Target, a DUF1364 family protein: MMLKAPVYRSSRWLAAVRSLECCVMCGRYGVQAAHRNEGKGMARKVDDCLTAALCPDCHREIDNGHGLTREERRQRMDAAIIETIAQLARRGLIRVE

Starting binder, a nanobody (VHH): EVQLVESGGGVVQPGGSLRLSCAASGFTSNRGMAYWYRQAAGIERELIASITYSGITFYVDSVKGRFTISRDNSENTMYLQMNSLRAEDTGLYYCARYSYELPSSGSDDGTAFEYWGQGTLVTVSS

Backbone model:
């Protein structure tokens, strides 16, 4: 039995992700906070902490997946999210209380 | 110009080790993700390992515990340490980077391209 879990929402988290300079996928300057695609389309919102600092072009590629399988897209997005979290922590933009 | 140059391939006995290197040059940034792929004869290239700028690594099950990907960001170089090699590891090994620096038309839809080296051959035979 699956129950609907609360969604983590934080405008400060998204702003911190957007403040990172370089796309974690291709390295280009200028990023958006790109949400993990998994879980969308089922009337679910994706947690704001499951976002990656991606340039618009890499964001579109992950969402549209022209030359990538679903598994390849998932793997690359998950790696990008983990790298984003690491950079946020190293810059002191997130911390444990 | 963008270049990826693999080296370190060779002939080795089962159970042996090799260390592959990938030197990258000409990219506008070294902050992106990097990948190792391999291709056996008659098969499509398969992703075997990836690494982020901060050194976070991912492996497919067939190489987990035997292969270690690493990178030296100051030298723009990536490595693949291959231990406990098996005959099924034989193939051409490529490093790859994900980038929008185009080999094709400059006015396409902004689709990202993976850049590939020429490959370095690994042969595992008795």
């Amino acid at each position: 039995m699956m129950l609907k879990a609360p969604v983590y929402r934080s405008s400060r988290w998204l702003a911190a992700v957007r403040s990172l300079e370089c796309c974690v996928m291709c390295g280009r300057y200028g990023v958006q906070a790109a949400h993990r695609n998994e879980g969308k389309g089922m009337a679910r919102k994706v947690d704001d902490c499951l976002t990656a600092a991606l340039c618009p072009d890499c964001h579109r590629e992950i969402d549209n997946g022209h030359g990538l399988t679903r598994e390849e897209r998932r793997q690359r997005m998950d790696a990008a999210i983990i790298e984003t979290i690491a950079q946020l922590a190293r810059r002191g933009l997130i911390r444990v209380e | 110009e963008v270049q990826l140059v693999e080296s370190g391939g060779g002939v080795v006995q089962p159970g042996g080790s090799l260390r592959l290197s990938c030197a990258a040059s000409g990219f506008t940034s070294n902050r992106g993700m990097a990948y190792w792929y391999r291709q056996a004869a008659g098969i499509e290239r398969e992703l075997i390992a990836s690494i982020t700028y901060s050194g976070i690594t991912f492996y497919v099950d067939s190489v987990k515990g035997r292969f270690t990907i690493s990178r030296d960001n100051s030298e723009n170089t990536m490595y693949l340490q291959m231990n406990s090699l098996r005959a099924e590891d034989t193939g051409l090994y490529y490093c790859a980077r994900y980038s929008y620096e185009l080999p094709s038309s400059g006015s396409d839809d902004g689709t990202a391209f993976e850049y590939w080296g020429q490959g370095t051959l690994v042969t595992v035979s008795s």

The site spans a target helix bearing R76, A79, I82, E83 and R90, a loop around M25 and C26, and a patch near C58. Numbering is sequential along each chain, not by an antibody scheme. All structures and binding effects here are computed, not measured, and may be mistaken. Each mutant is made from and compared with the working design, the best so far.

## Mutant 1: F58L

Problem: Binder F58, in CDR2, rests against target A79 and I82. Would F58L make a stronger or weaker candidate for binding?

Solution: Far weaker, by prediction. The mutant has no reliable bound structure. Leucine is also hydrophobic, but may be a poor substitute for the broad, flat ring.

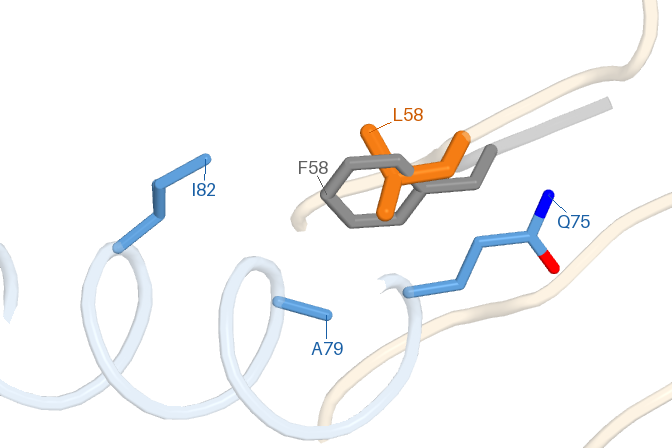
F58L, with the old side chain gray, the new one orange, and target Q75, A79 and I82 blue. Dashes in these pictures mark polar contacts in a single prediction; a bond that most other predictions lack is treated as absent in the text.

## Mutant 2: M33F

Problem: Binder M33, in CDR1, touches target M25 and A79 and shares a backbone hydrogen bond with M25. Is M33F an upgrade for binding?

Solution: Yes, a predicted upgrade, and it becomes the working design. F33 keeps those contacts and adds target V24 and A80, perhaps filling this hydrophobic patch more fully. Elsewhere, binder Y37 loses its hydrogen bond to target R76, and binder F58 leaves target I82.

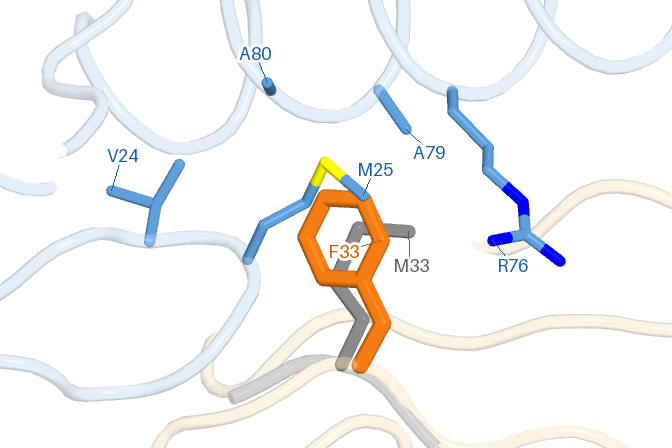
M33F with target V24, M25, R76, A79 and A80.

## Mutant 3: R31S

Problem: Binder R31, in CDR1, now lies near another positive charge, target R91. Is R31S a stronger or weaker binder than the working design?

Solution: Much weaker in the prediction, with no convincing placement on the target. Removing a repulsion would ordinarily help, so the contacts do not explain this.

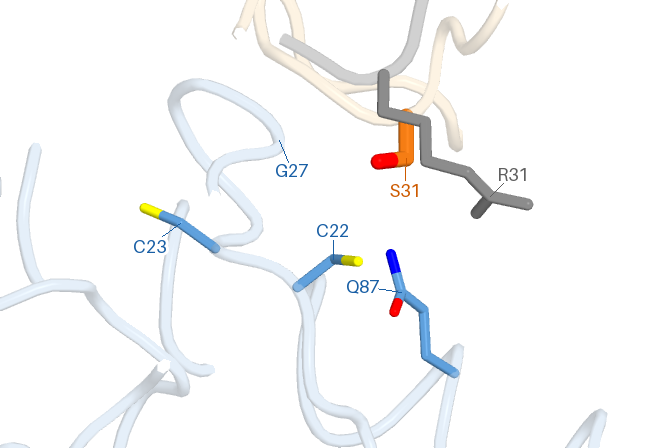
R31S with target C22, C23, G27 and Q87.

## Mutant 4: F58L

Problem: With F33 in place, binder F58 leans on target Q75. How does F58L change affinity in this setting?

Solution: It is expected to lower it sharply, and the binding mode is again uncertain. Leucine fares poorly in both backgrounds, suggesting that the ring's shape matters beyond any one contact.

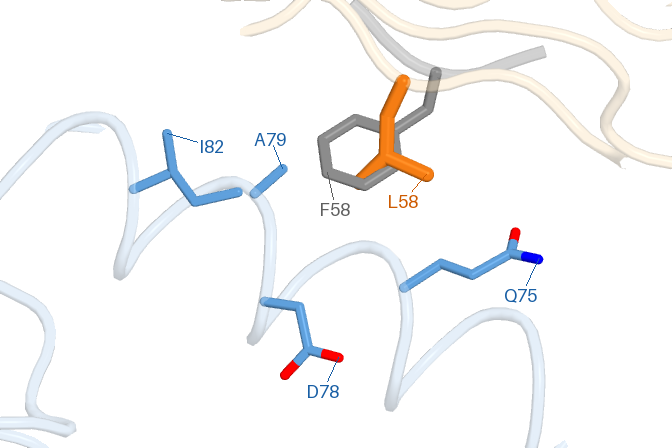
F58L with target Q75, D78, A79 and I82.

## Mutant 5: T52I

Problem: Binder T52, in CDR2, touches and hydrogen-bonds to target E83. How does T52I alter the interaction?

Solution: The modelled interaction is greatly diminished, and no dependable complex emerges. Isoleucine replaces the hydroxyl with a larger nonpolar group, probably depriving the carboxylate of a partner.

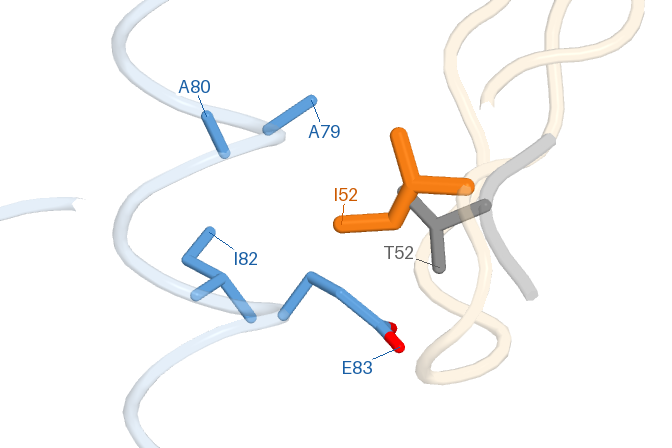
T52I laid onto the earlier design's pose, with target A79, A80, I82 and E83.

## Mutant 6: Y53K

Problem: Binder Y53, in CDR2, only grazes target E83. After Y53K, how well does the nanobody bind?

Solution: Far less well, the prediction suggests, with no clear bound arrangement. Lysine might seem to suit a nearby glutamate, and the faint original contact does not account for the loss.

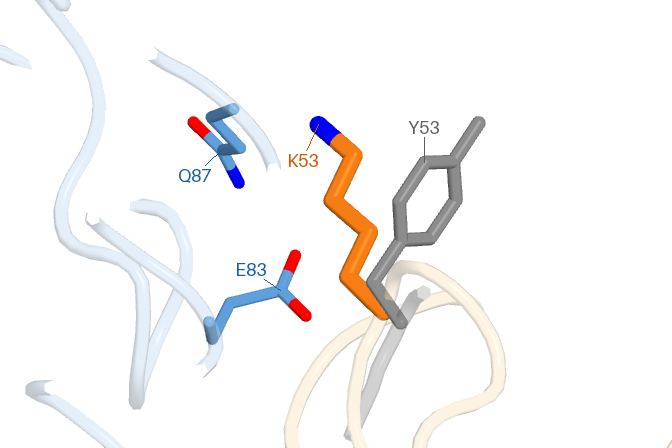
Y53K with target E83 and Q87.

## Mutant 7: F33I

Problem: Binder F33 nestles among target V24, M25, A79 and A80, its backbone hydrogen-bonded to M25. Would F33I make a stronger or weaker candidate?

Solution: A far weaker one, as computed, whose position on the target is unresolved. Isoleucine is shorter than phenylalanine or methionine and branches next to the backbone, so it may fit poorly despite being hydrophobic.

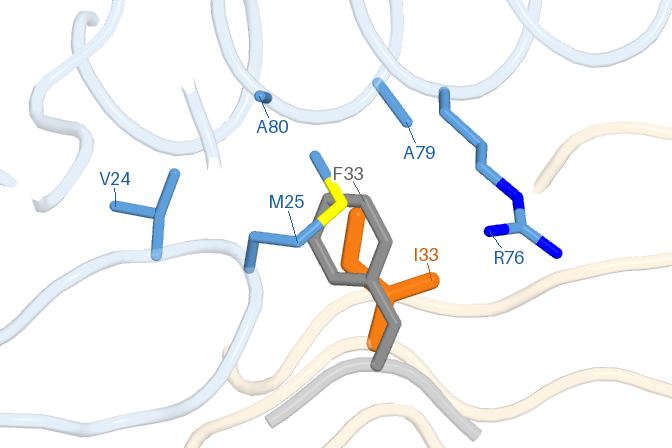
F33I with target V24, M25, R76, A79 and A80.

## Mutant 8: S54Y

Problem: Binder S54, in CDR2, hydrogen-bonds to target E83 and R90, with a further backbone bond to E83. Is S54Y an upgrade?

Solution: No, it is a large predicted downgrade, with no trustworthy structure for the complex. Tyrosine keeps a hydroxyl, but its bulky ring probably carries it too far out to make serine's bonds.

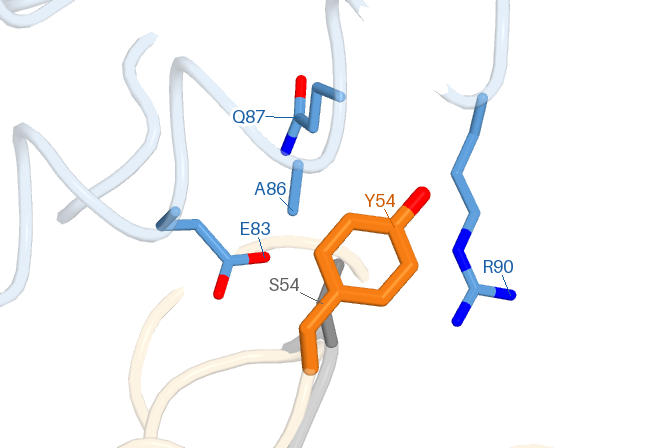
S54Y with target E83, A86, Q87 and R90.

## Mutant 9: S54K

Problem: Binder S54 links the oppositely charged target residues E83 and R90. Is S54K a stronger or weaker binder than the working design?

Solution: Much weaker, by prediction, and it cannot be placed reliably. Lysine could in principle pair with E83, but it is long and may be repelled by R90.

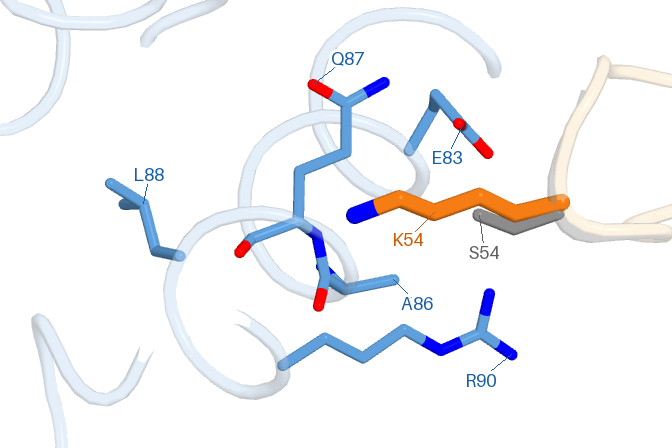
S54K laid onto the earlier design's pose, with target E83, A86, Q87 and R90.

## Mutant 10: F33Q

Problem: Binder F33 covers target V24, M25, A79 and A80. How does F33Q change affinity?

Solution: Predicted affinity falls steeply, leaving the binding mode unclear. Glutamine is about as long as methionine, but its polar amide is probably ill suited to these nonpolar neighbours.

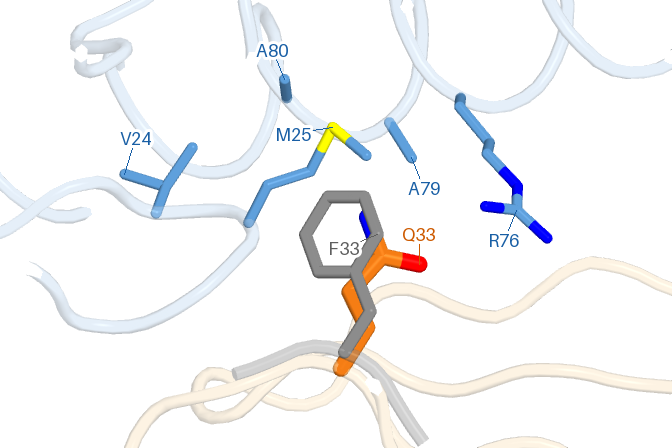
F33Q laid onto the earlier design's pose, with target V24, M25, A79 and A80.

## Mutant 11: S29A+S54M+E114Q

Problem: Binder S29, in CDR1, brushes target G27; binder S54 bonds to target E83 and R90; and binder E114, in CDR3, forms a salt bridge with target R76. How does S29A+S54M+E114Q alter the interaction?

Solution: The computed interaction is greatly diminished, without a credible bound structure. S54M is a plausible cause, given the other results at that position, but the three effects cannot be separated.

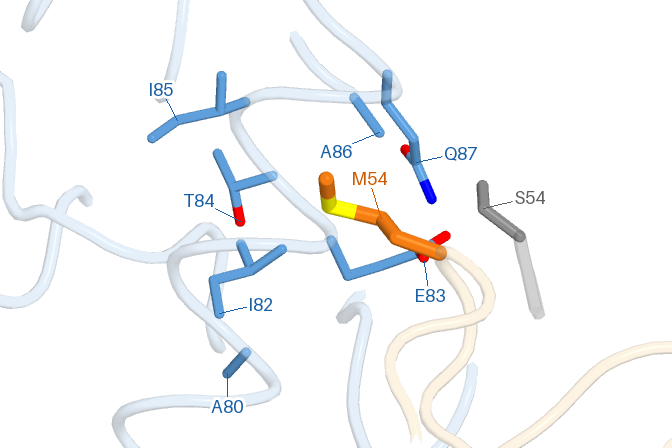
S54M laid onto the earlier design's pose, with target I82, E83, A86 and Q87.

## Mutant 12: S107G+A112S+F113K

Problem: In the binder's CDR3, A112 touches target C26, while S107 and F113 make no lasting target contact. After S107G+A112S+F113K, how well does the nanobody bind?

Solution: Better than before, by prediction, and all three mutations enter the working design. S112 still touches target C26, G107 and K113 remain without steady partners, and binder Y37 regains its hydrogen bond to target R76. The benefit may come indirectly through loop shape, and no single mutation can be credited.

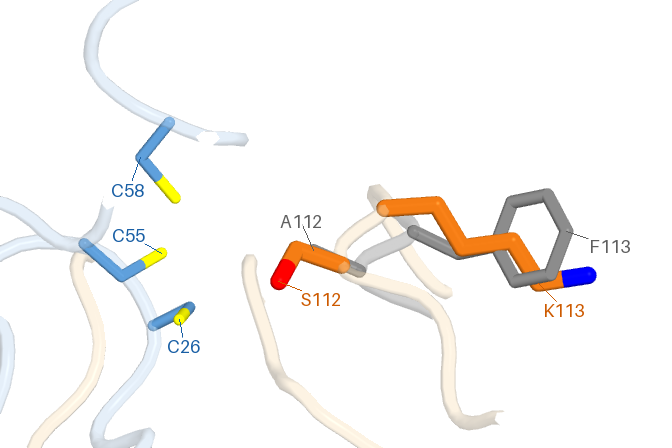
A112S+F113K with target C26, C55 and C58.

## Mutant 13: S54E

Problem: Binder S54 retains its hydrogen bonds to target E83 and R90. Would S54E make a stronger or weaker candidate?

Solution: Far weaker, as modelled, with no settled placement. Glutamate might attract R90 but repel E83. Since aromatic, positive and negative replacements all fare badly, their shared problem is probably size.

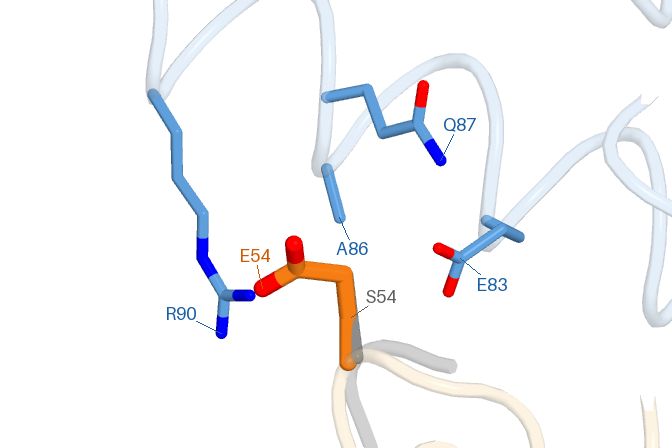
S54E laid onto the earlier design's pose, with target E83, A86, Q87 and R90.

## Mutant 14: F58I+L102D+S112A

Problem: Binder F58 now lacks a consistent target contact, as does L102 in CDR3, while binder S112 touches target C26. Is F58I+L102D+S112A an upgrade?

Solution: No, it is a predicted downgrade. I58 meets target Q75 and A79, and A112 keeps the contact with target C26. These contacts do not explain the decline, and any of the mutations could contribute.

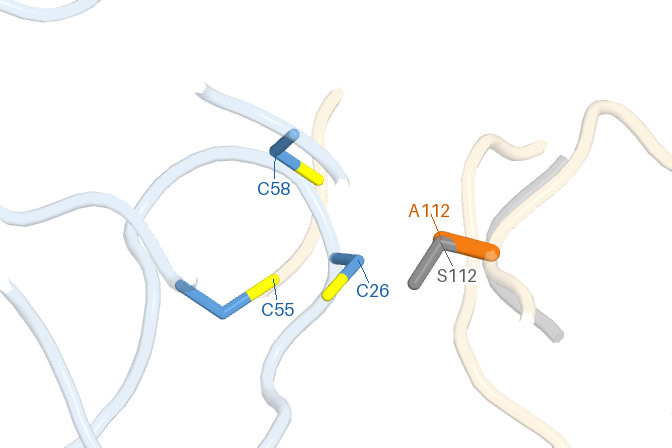
S112A with target C26, C55 and C58.

## Mutant 15: F33M

Problem: Binder F33 still sits against target V24, M25, A79 and A80. Is F33M, which restores the starting residue, a stronger or weaker binder?

Solution: Neither; it is predicted to be about on par, so F33 stays. Methionine now reaches all four residues and keeps the backbone bond, though binder Y35 loses a hydrogen bond to target R76 and binder I56 leaves target E83. Phenylalanine's earlier advantage seems to depend on the surrounding sequence.

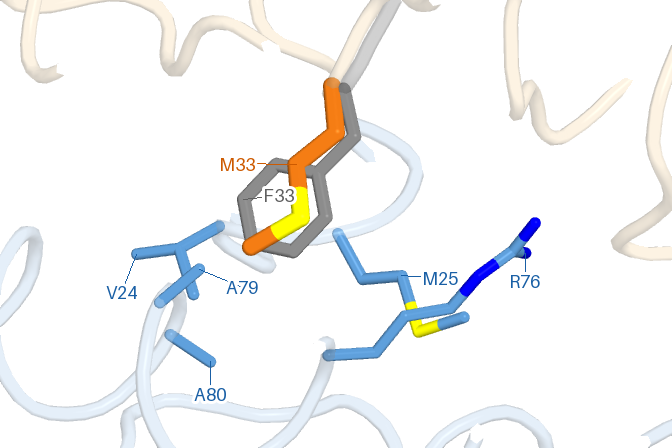
F33M with target V24, M25, R76, A79 and A80.

## Mutant 16: Y100W

Problem: Binder Y100, in CDR3, lies against target C26 and R28 and shares a backbone hydrogen bond with C26. How does Y100W change affinity?

Solution: It is expected to leave it about unchanged, and Y100 stays. Tryptophan makes the same contacts, suggesting that either aromatic ring serves.

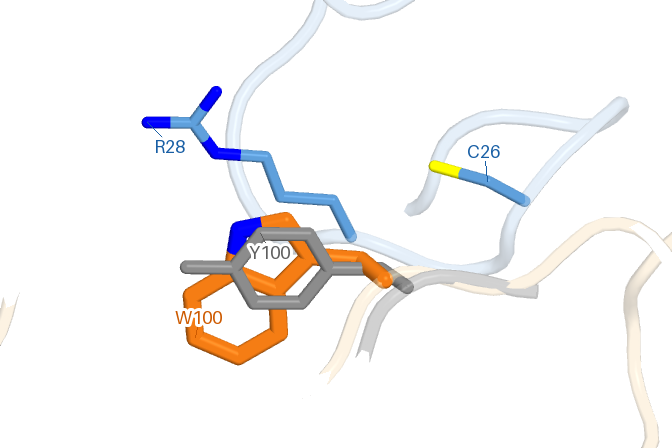
Y100W with target C26 and R28.

## Mutant 17: S99Y

Problem: Binder S99, in CDR3, makes only glancing contact with target C26. How does S99Y alter the interaction?

Solution: The predicted interaction is greatly diminished. Y99 still only skims C26, but other contacts shift. Binder Y100 loses its backbone bond to target C26, Y35 its bond to target R76, and I56 its contact with target E83. Binder F33 gains target E83, while binder Y98 gains target E61 and a bond to R76. The added bulk may distort the loop at a cost these gains cannot offset.

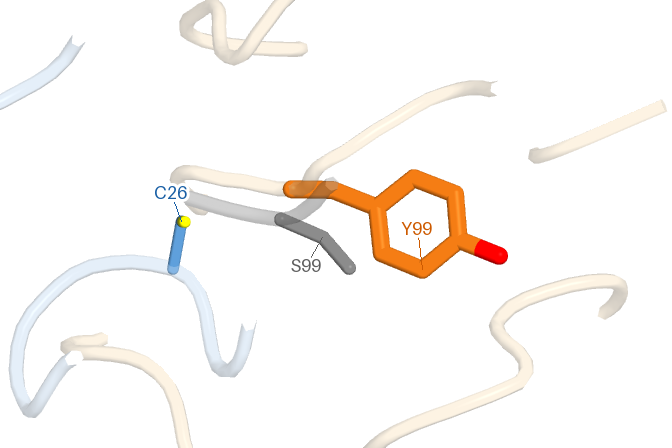
S99Y with target C26.

## Mutant 18: E114L

Problem: Binder E114 forms a salt bridge with target R76. After E114L, how well does the nanobody bind?

Solution: Better than before, by prediction, and E114L joins the working design. L114 hardly reaches R76, but binder Y37 and Y98 gain hydrogen bonds to target E72 and E61 respectively, and binder F33 meets target E83. Binder Y35 loses its bond to target R76, while Y98 and Y100 lose packing against target C58 and C26 respectively. Removing a negative charge may ease the approach to the target's glutamates enough to outweigh the lost salt bridge.

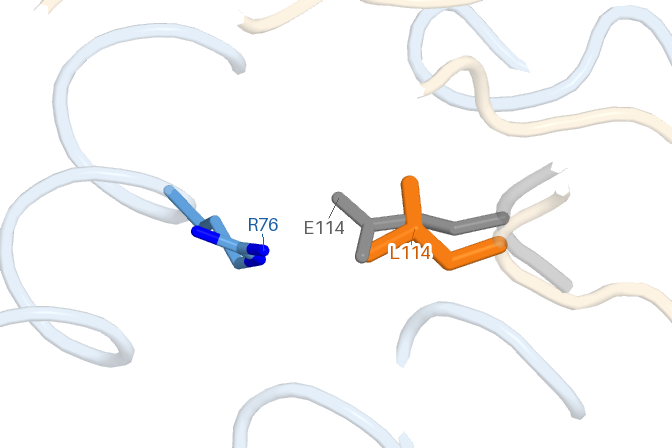
E114L with target R76.

## The final design

The best design carries M33F+S107G+A112S+F113K+E114L. It is predicted to bind far better than the start, with a confidently modelled interface.

Final sequence: EVQLVESGGGVVQPGGSLRLSCAASGFTSNRGFAYWYRQAAGIERELIASITYSGITFYVDSVKGRFTISRDNSENTMYLQMNSLRAEDTGLYYCARYSYELPSSGGDDGTSKLYWGQGTLVTVSS

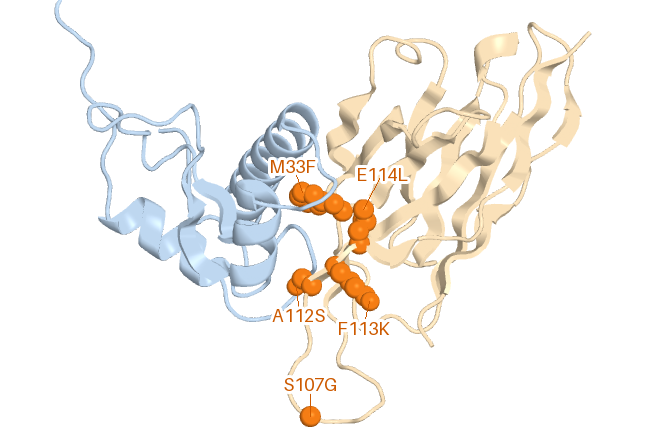
The final complex, with the target pale blue, the binder pale orange, and side chains that differ from the start as orange spheres.

## What this target wants

The predictions favor phenylalanine or methionine at binder position 33, spanning the nonpolar patch of target V24, M25, A79 and A80. They favor small hydroxyl residues, binder T52 and S54, against target E83, with S54 also reaching target R90. Binder tyrosines 35, 37 and 98 supply packing and hydrogen bonds around target R76, E72 and E61, while either tyrosine or tryptophan suits position 100, beside target R28. At binder position 114, leucine is preferred to the salt-bridging glutamate.

The predictions disfavor isoleucine or glutamine at binder position 33, isoleucine at 52, and added bulk at 54 or 99. They also favor keeping binder R31, Y53 and F58, whose sparse contacts understate the computed cost of the replacements tried.